The target is a bacterial regulatory protein of the GntR family from Bacillota, or possibly one domain of it. Its site is a mostly helical surface, bordered by a strand and loops, that mixes charged, polar and nonpolar side chains.

Target sequence: MFFIDTLSEVPIYTQICNGIIKEIAEGNLKNGDELPSVRQLAKDFGINPMTVNKAYGILKSENIIEIDRRIGSIVYVRCTKKILKT

Starting design, a 93-residue minibinder: SLEEEIEEVKRRLRKVRRRMRVVEAILQKLPRAVDLAEEAVEASGSEEDKRVLKALKDIEDEVGYIYFDLFDEEYDLKEELEELEEELEEERQ

In silico complex, binder last:
Amino acid sequence: MFFIDTLSEVPIYTQICNGIIKEIAEGNLKNGDELPSVRQLAKDFGINPMTVNKAYGILKSENIIEIDRRIGSIVYVRCTKKILKT
Amino acid sequence: SLEEEIEEVKRRLRKVRRRMRVVEAILQKLPRAVDLAEEAVEASGSEEDKRVLKALKDIEDEVGYIYFDLFDEEYDLKEELEELEEELEEERQ
């Protein structure tokens, strides 16, 4: 998916957010695609799940992803038409 | 009044942030408990150990969902506060 640089001054949760946004922008992640669970992503990167929770919380609050409590996270692209409604 | 609304939002924001700190502390510690339960299952294969592992994973998931709800609430309150403060500044001009 993307790389994490633990030596960077950029917080790891920020790197996760930016990496997922980049994958969406490049078309590698599309609306409706599943992301790994918090536990699985943390295991894949060798980091504490709390760091992934923070990143997913940010992405969810910004409506970049949606979290289904039964099956994990579902990635979706937010429609810009939301802004035009106002 | 706008000032009263701002103070109420600030109060709610402080409460949410306190709750978030407690939940974050729990989420920081739960992975170790899950790891220990996984080690026990790997060593024994017993059904009792598997039940403990499942229970801990379920708890970790539920606390995570509480965290996401709190994160959403904090996010919304921050946006509301910014809007109200901007409105107040415009009134004073």

Binder helix 1 lies against target Pro49 and Met50, while helix 2 runs from target Arg39 to Ser61 and Glu62. Every structure and binding outcome here comes from computation, not experiment. Each variant is made from and compared with the current lead, initially the starting design.

It seems that Tyr65Trp, placed in the current lead, is inconsequential for predicted binding. On binder helix 2, the tyrosine rests against target Arg69. The larger tryptophan also reaches target Ile67 and Asp68 and hydrogen-bonds to Ser73. Losses elsewhere, including the salt bridge from binder Asp61 to target Arg39, may offset these gains. Tyr65 stays.

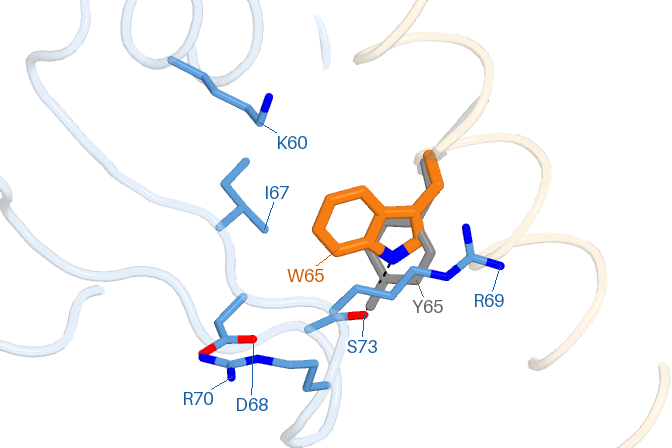
Tyr65Trp, with the old side chain in gray, the new one in orange, and target residues including Ile67, Asp68, Arg69 and Ser73 in blue. Here and below, any dashes link polar atoms that lie close in one sampled model; a bond that most other predictions lack is treated as absent in the text.

With Phe71Trp, the modelled hold of the binder on the target is essentially unchanged. Either ring at this helix 2 position covers target Gly57 and Ile58, but tryptophan trades Ser61 for Lys54, and binder Asp72 loses its hydrogen bond to target Ser61. The patch appears to accept extra bulk without rewarding it, and Phe71 stays.

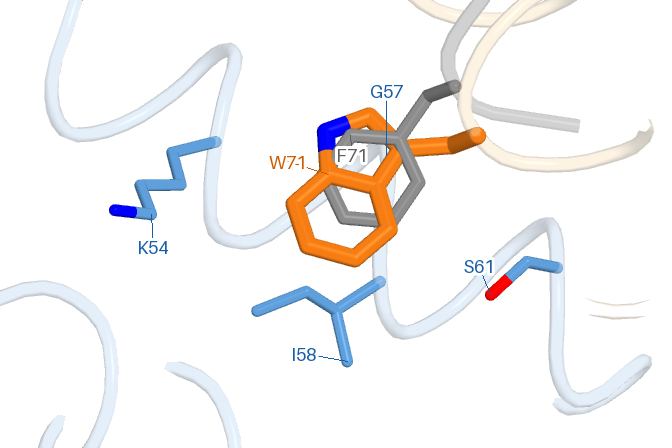
Phe71Trp beside target Lys54, Gly57, Ile58 and Ser61.

With Tyr75Phe, the binder is expected to bind about as tightly as the current lead. Both rings, farther along helix 2, lie against target Ser61 and Glu62, which suggests that the tyrosine hydroxyl contributes little. The mutation is not kept.

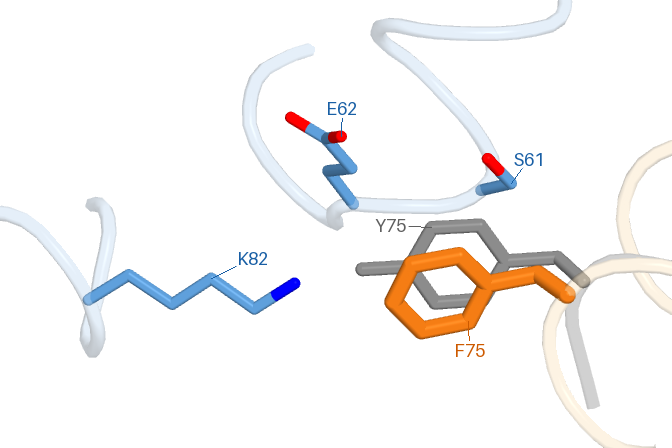
Tyr75Phe with target Ser61, Glu62 and Lys82.

Think of Phe68Leu as a neutral mutation for predicted binding. From helix 2, the phenylalanine sits among target Asn53, Tyr56, Gly57, Lys60 and Ile67. The smaller leucine loses Lys60 and only grazes the rest, so an aromatic ring seems dispensable here. The current lead is unchanged.

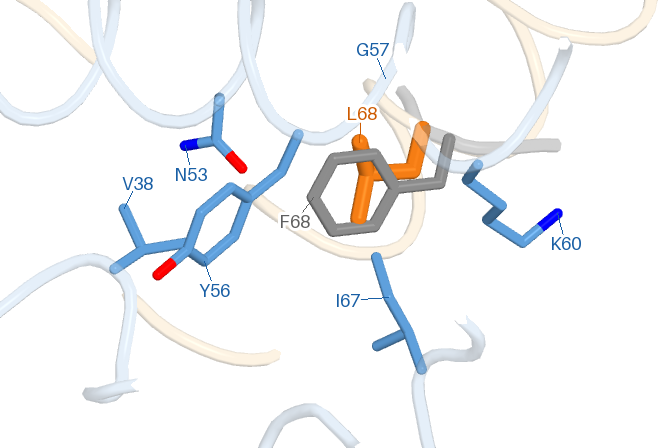
Phe68Leu among target Asn53, Tyr56, Gly57, Lys60 and Ile67.

Placed in the current lead, Phe68Trp seems to make little difference to computed binding. Tryptophan keeps contact with target Tyr56, Lys60 and Ile67, reaches Val38, and hydrogen-bonds to the backbone of Asn53. The contacts do not explain why these additions bring no benefit. The variant is set aside.

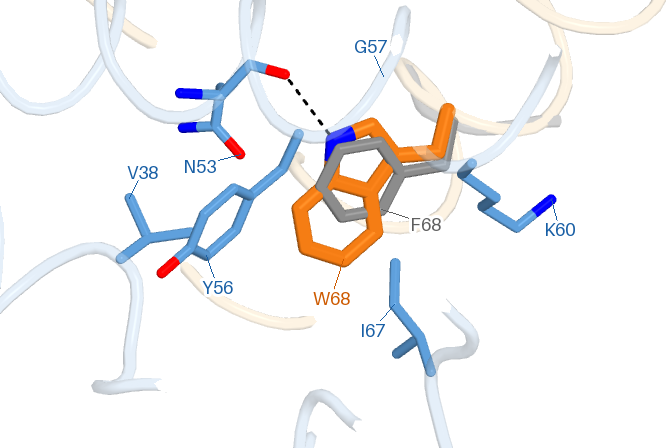
Phe68Trp among target Val38, Asn53, Tyr56, Lys60 and Ile67.

With Asp72Thr, the binder's predicted hold on the target tightens. The aspartate on helix 2 forms a salt bridge with target Lys60 and a hydrogen bond to Ser61, whereas threonine hydrogen-bonds to both. A neutral hydroxyl costs less to remove from water than a carboxylate, which may outweigh the lost charge pair. This variant becomes the current lead.

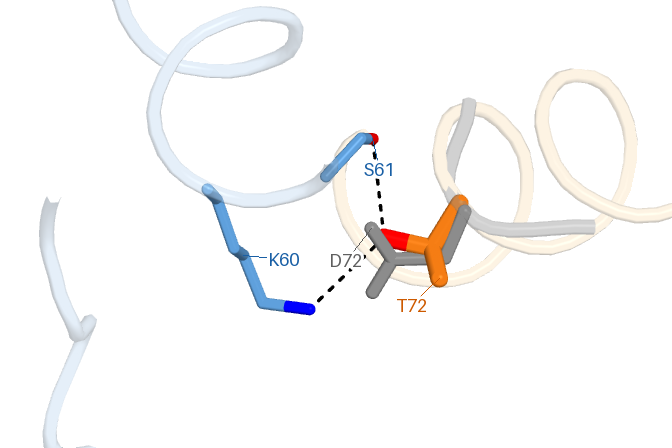
Asp72Thr next to target Lys60 and Ser61.

With Pro31Ile, the binder is expected to bind more tightly. The proline in helix 1 touches only target Pro49. Isoleucine covers both Pro49 and Met50 and makes a backbone hydrogen bond to target Arg39. Binder Leu27 also reaches target Asn53, although binder Thr72 loses its hydrogen bond to target Ser61. Removing proline plausibly steadies the helix while the new side chain covers more nonpolar surface. Ile31 joins Thr72 in the current lead.

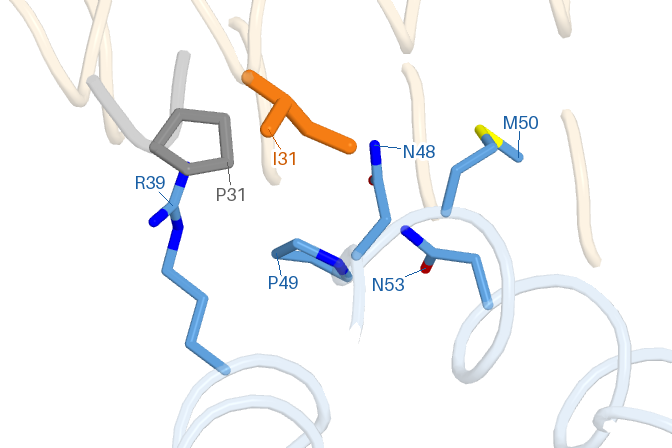
Pro31Ile near target Arg39, Pro49, Met50 and Asn53.

Think of Phe71Asn as a downgrade to modelled binding. In the current lead the ring spans target Lys54, Gly57 and Ile58, but asparagine reaches only Gly57. A short polar amide is probably a poor cover for the flat, nonpolar patch around this glycine. Phe71 is retained.

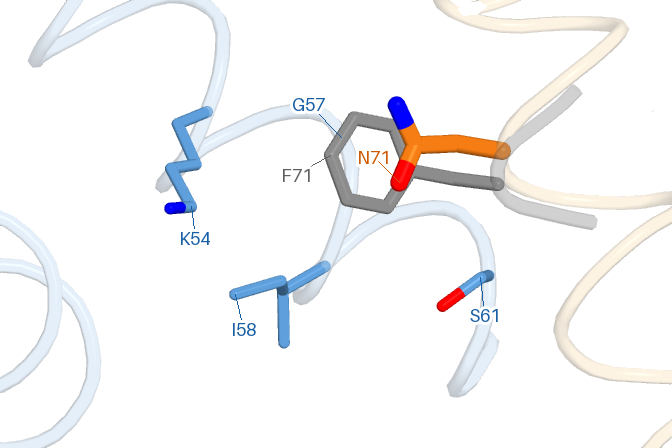
Phe71Asn facing target Lys54, Gly57, Ile58 and Ser61.

It seems that Phe68Pro, introduced into the current lead, is unfavorable to predicted binding. Proline keeps target Lys60 and Ile67 but gives up Asn53, Tyr56 and Gly57, and binder Tyr65 loses its hydrogen bond to target Ser73. Since leucine is tolerated with only light contact, the penalty may owe more to proline distorting helix 2 than to the missing ring. The mutation is dropped.

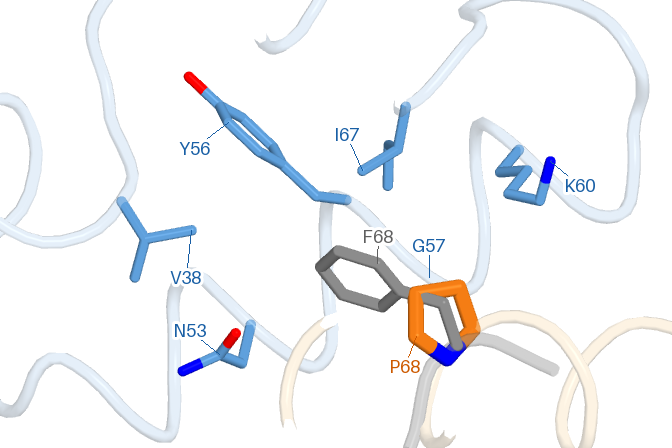
Phe68Pro with target Asn53, Tyr56, Gly57, Lys60 and Ile67.

With Glu24Arg, the computed hold on the target loosens sharply. The glutamate on helix 1 lies against target Met50. The arginine variant cannot be placed reliably on the target, so there are no new contacts to interpret. Reversing a charge near a site rich in lysine and arginine could be the cause, but that is conjecture. Glu24 stays.

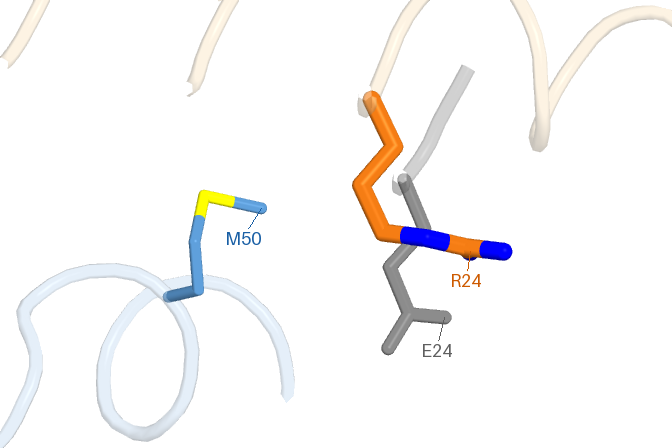
Glu24Arg shown with target Met50.

With Tyr65Phe, the binder is expected to bind roughly as tightly as before. Tyr65 now leans on target Arg69 and hydrogen-bonds to Ser73. Phenylalanine lacks that bond but touches target Ile67, Arg69 and Ser73, so ring contact may be enough. The current lead stands.

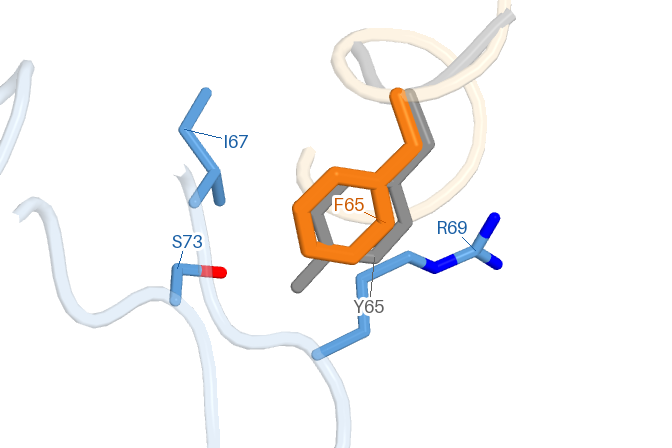
Tyr65Phe against target Ile67, Arg69 and Ser73.

Gln28Met counts as a neutral mutation for modelled binding. At this helix 1 position, glutamine and methionine both meet target Met50. The more hydrophobic side chain is similar in length and finds no new partner, which may be why little changes. Gln28 stays.

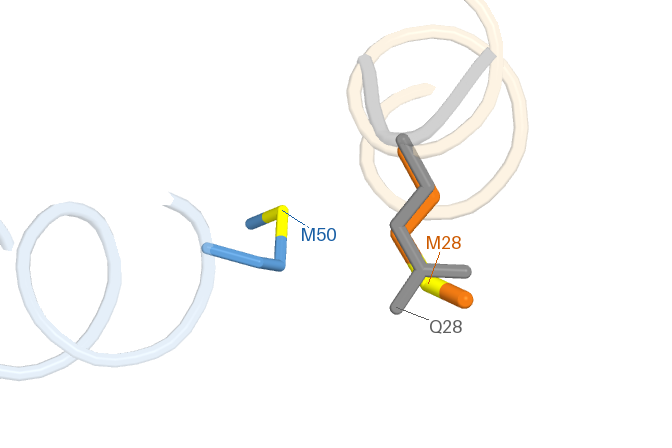
Gln28Met beside target Met50.

In the current lead, Glu60Met seems strongly unfavorable to predicted binding. The glutamate on helix 2 forms a salt bridge with target Arg39, which methionine touches but cannot neutralize. Binder Glu38 pairs with that arginine instead, while the hydrogen bonds from binder Ile31 to target Arg39 and from binder Tyr65 to target Ser73 disappear. The original charge pair may help position the wider interface, and Glu60 is retained.

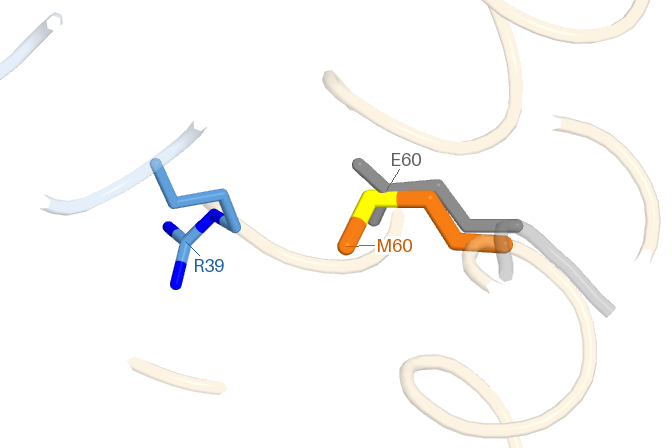
Glu60Met next to target Arg39.

With Asp61Tyr, the binder's modelled grip loosens. In the current lead this helix 2 aspartate only brushes target Ser73. Tyrosine lies along target Arg69 and hydrogen-bonds to its backbone, but binder Tyr65 loses its bond to target Ser73. Crowding of that neighbor, or loss of negative charge near a basic surface, could outweigh the new contacts. The variant is discarded.

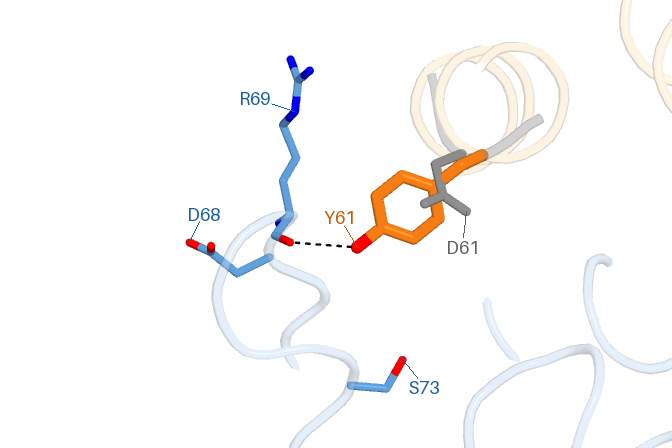
Asp61Tyr near target Asp68, Arg69 and Ser73.

With Val34Ile, the binder is expected to bind far less tightly. Both side chains touch target Arg39 from helix 1. With isoleucine, however, binder Ile31 loses its backbone hydrogen bond to that arginine, and binder Leu27 parts from target Asn53. The extra methylene may push helix 1 out of a close fit. Val34 stays.

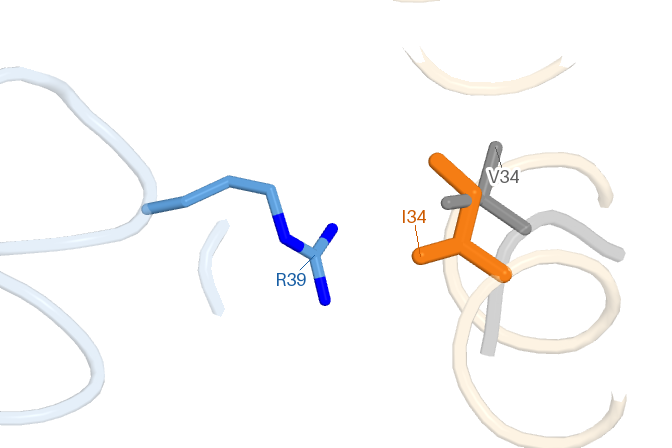
Val34Ile alongside target Arg39.

Think of Phe68Met as an upgrade to predicted binding. Methionine lets go of target Lys60 but stays against Asn53, Tyr56, Gly57 and Ile67, and binder Tyr67 gains contact with target Lys54. A flexible, unbranched chain may settle here better than a rigid ring or a branched leucine, though the leucine and tryptophan results come from an earlier lead. Met68 is carried forward with Ile31 and Thr72.

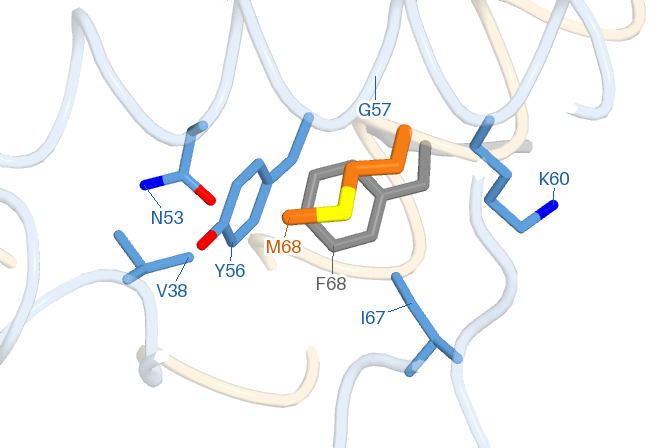
Phe68Met amid target Asn53, Tyr56, Gly57, Lys60 and Ile67.

It seems that Phe71Ile, placed in the current lead, is unfavorable to computed binding. Isoleucine touches target Lys54, Gly57 and Ile58, as the ring does, but binder Asp69 loses its salt bridge with target Arg69. Branching close to the backbone may fit this flat patch poorly and shift the helix. The mutation is not kept.

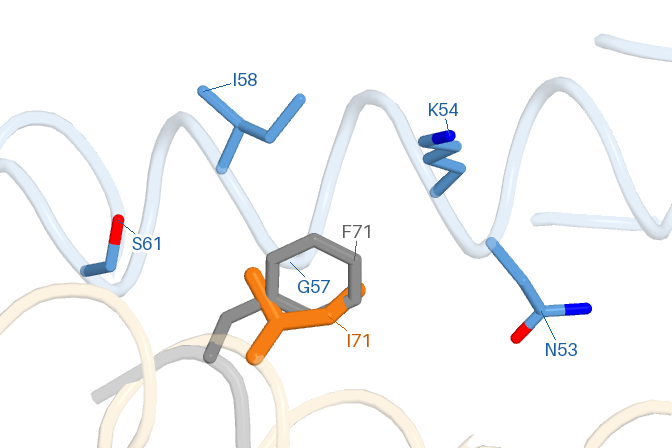
Phe71Ile opposite target Lys54, Gly57 and Ile58.

With Phe71Met, the predicted hold on the target is about the same. Methionine preserves the ring's contacts with target Lys54, Gly57 and Ile58. Binder Thr72 gains a hydrogen bond to target Lys60, while binder Tyr67 loses touch with target Asn53. A long nonpolar chain can apparently stand in for the ring, and the current lead keeps Phe71.

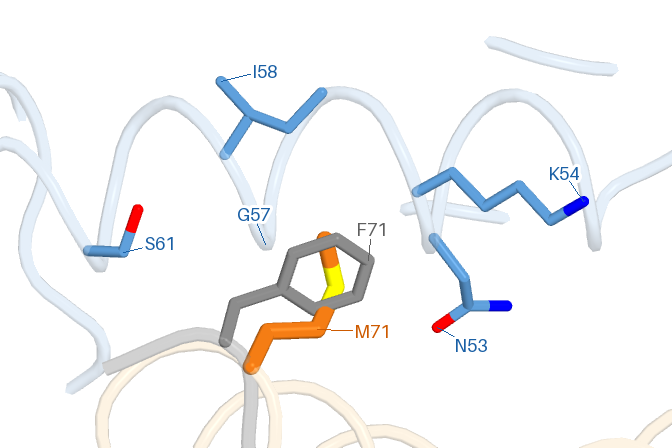
Phe71Met with target Asn53, Lys54, Gly57 and Ile58.

The best design overall carries Pro31Ile, Phe68Met and Asp72Thr. It is predicted to bind far better than the starting design, and its interface is modelled with confidence.

Final sequence: SLEEEIEEVKRRLRKVRRRMRVVEAILQKLIRAVDLAEEAVEASGSEEDKRVLKALKDIEDEVGYIYMDLFTEEYDLKEELEELEEELEEERQ

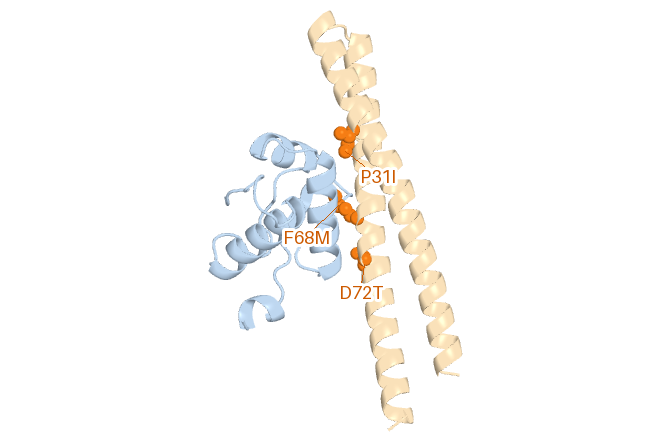
The whole final complex, with the target in pale blue, the binder in pale orange, and the side chains changed by Pro31Ile, Phe68Met and Asp72Thr as orange spheres.

The predictions favor a binder with a nonpolar center flanked by acidic residues. At binder position 68 they prefer methionine, set among target Asn53, Tyr56, Gly57 and Ile67. Position 71 suits an aromatic ring or methionine across target Lys54, Gly57 and Ile58, and position 72 does better with threonine than aspartate beside target Ser61. On helix 1, isoleucine is favored over proline at position 31, covering target Pro49 and Met50. Around target Arg39, the predictions favor keeping binder Glu60 and the compact Val34. The final model also pairs binder Asp35 with target Arg39, and binder Asp69 with target Lys60 and Arg69, though neither aspartate is tested by mutation.

Binder positions 28, 65 and 75 tolerate the substitutions tried without gain. The predictions argue against proline at 68, a short polar or beta-branched side chain at 71, extra bulk at 34, and exchanging the acidic residues at 24, 60 and 61 for arginine, methionine and tyrosine, respectively.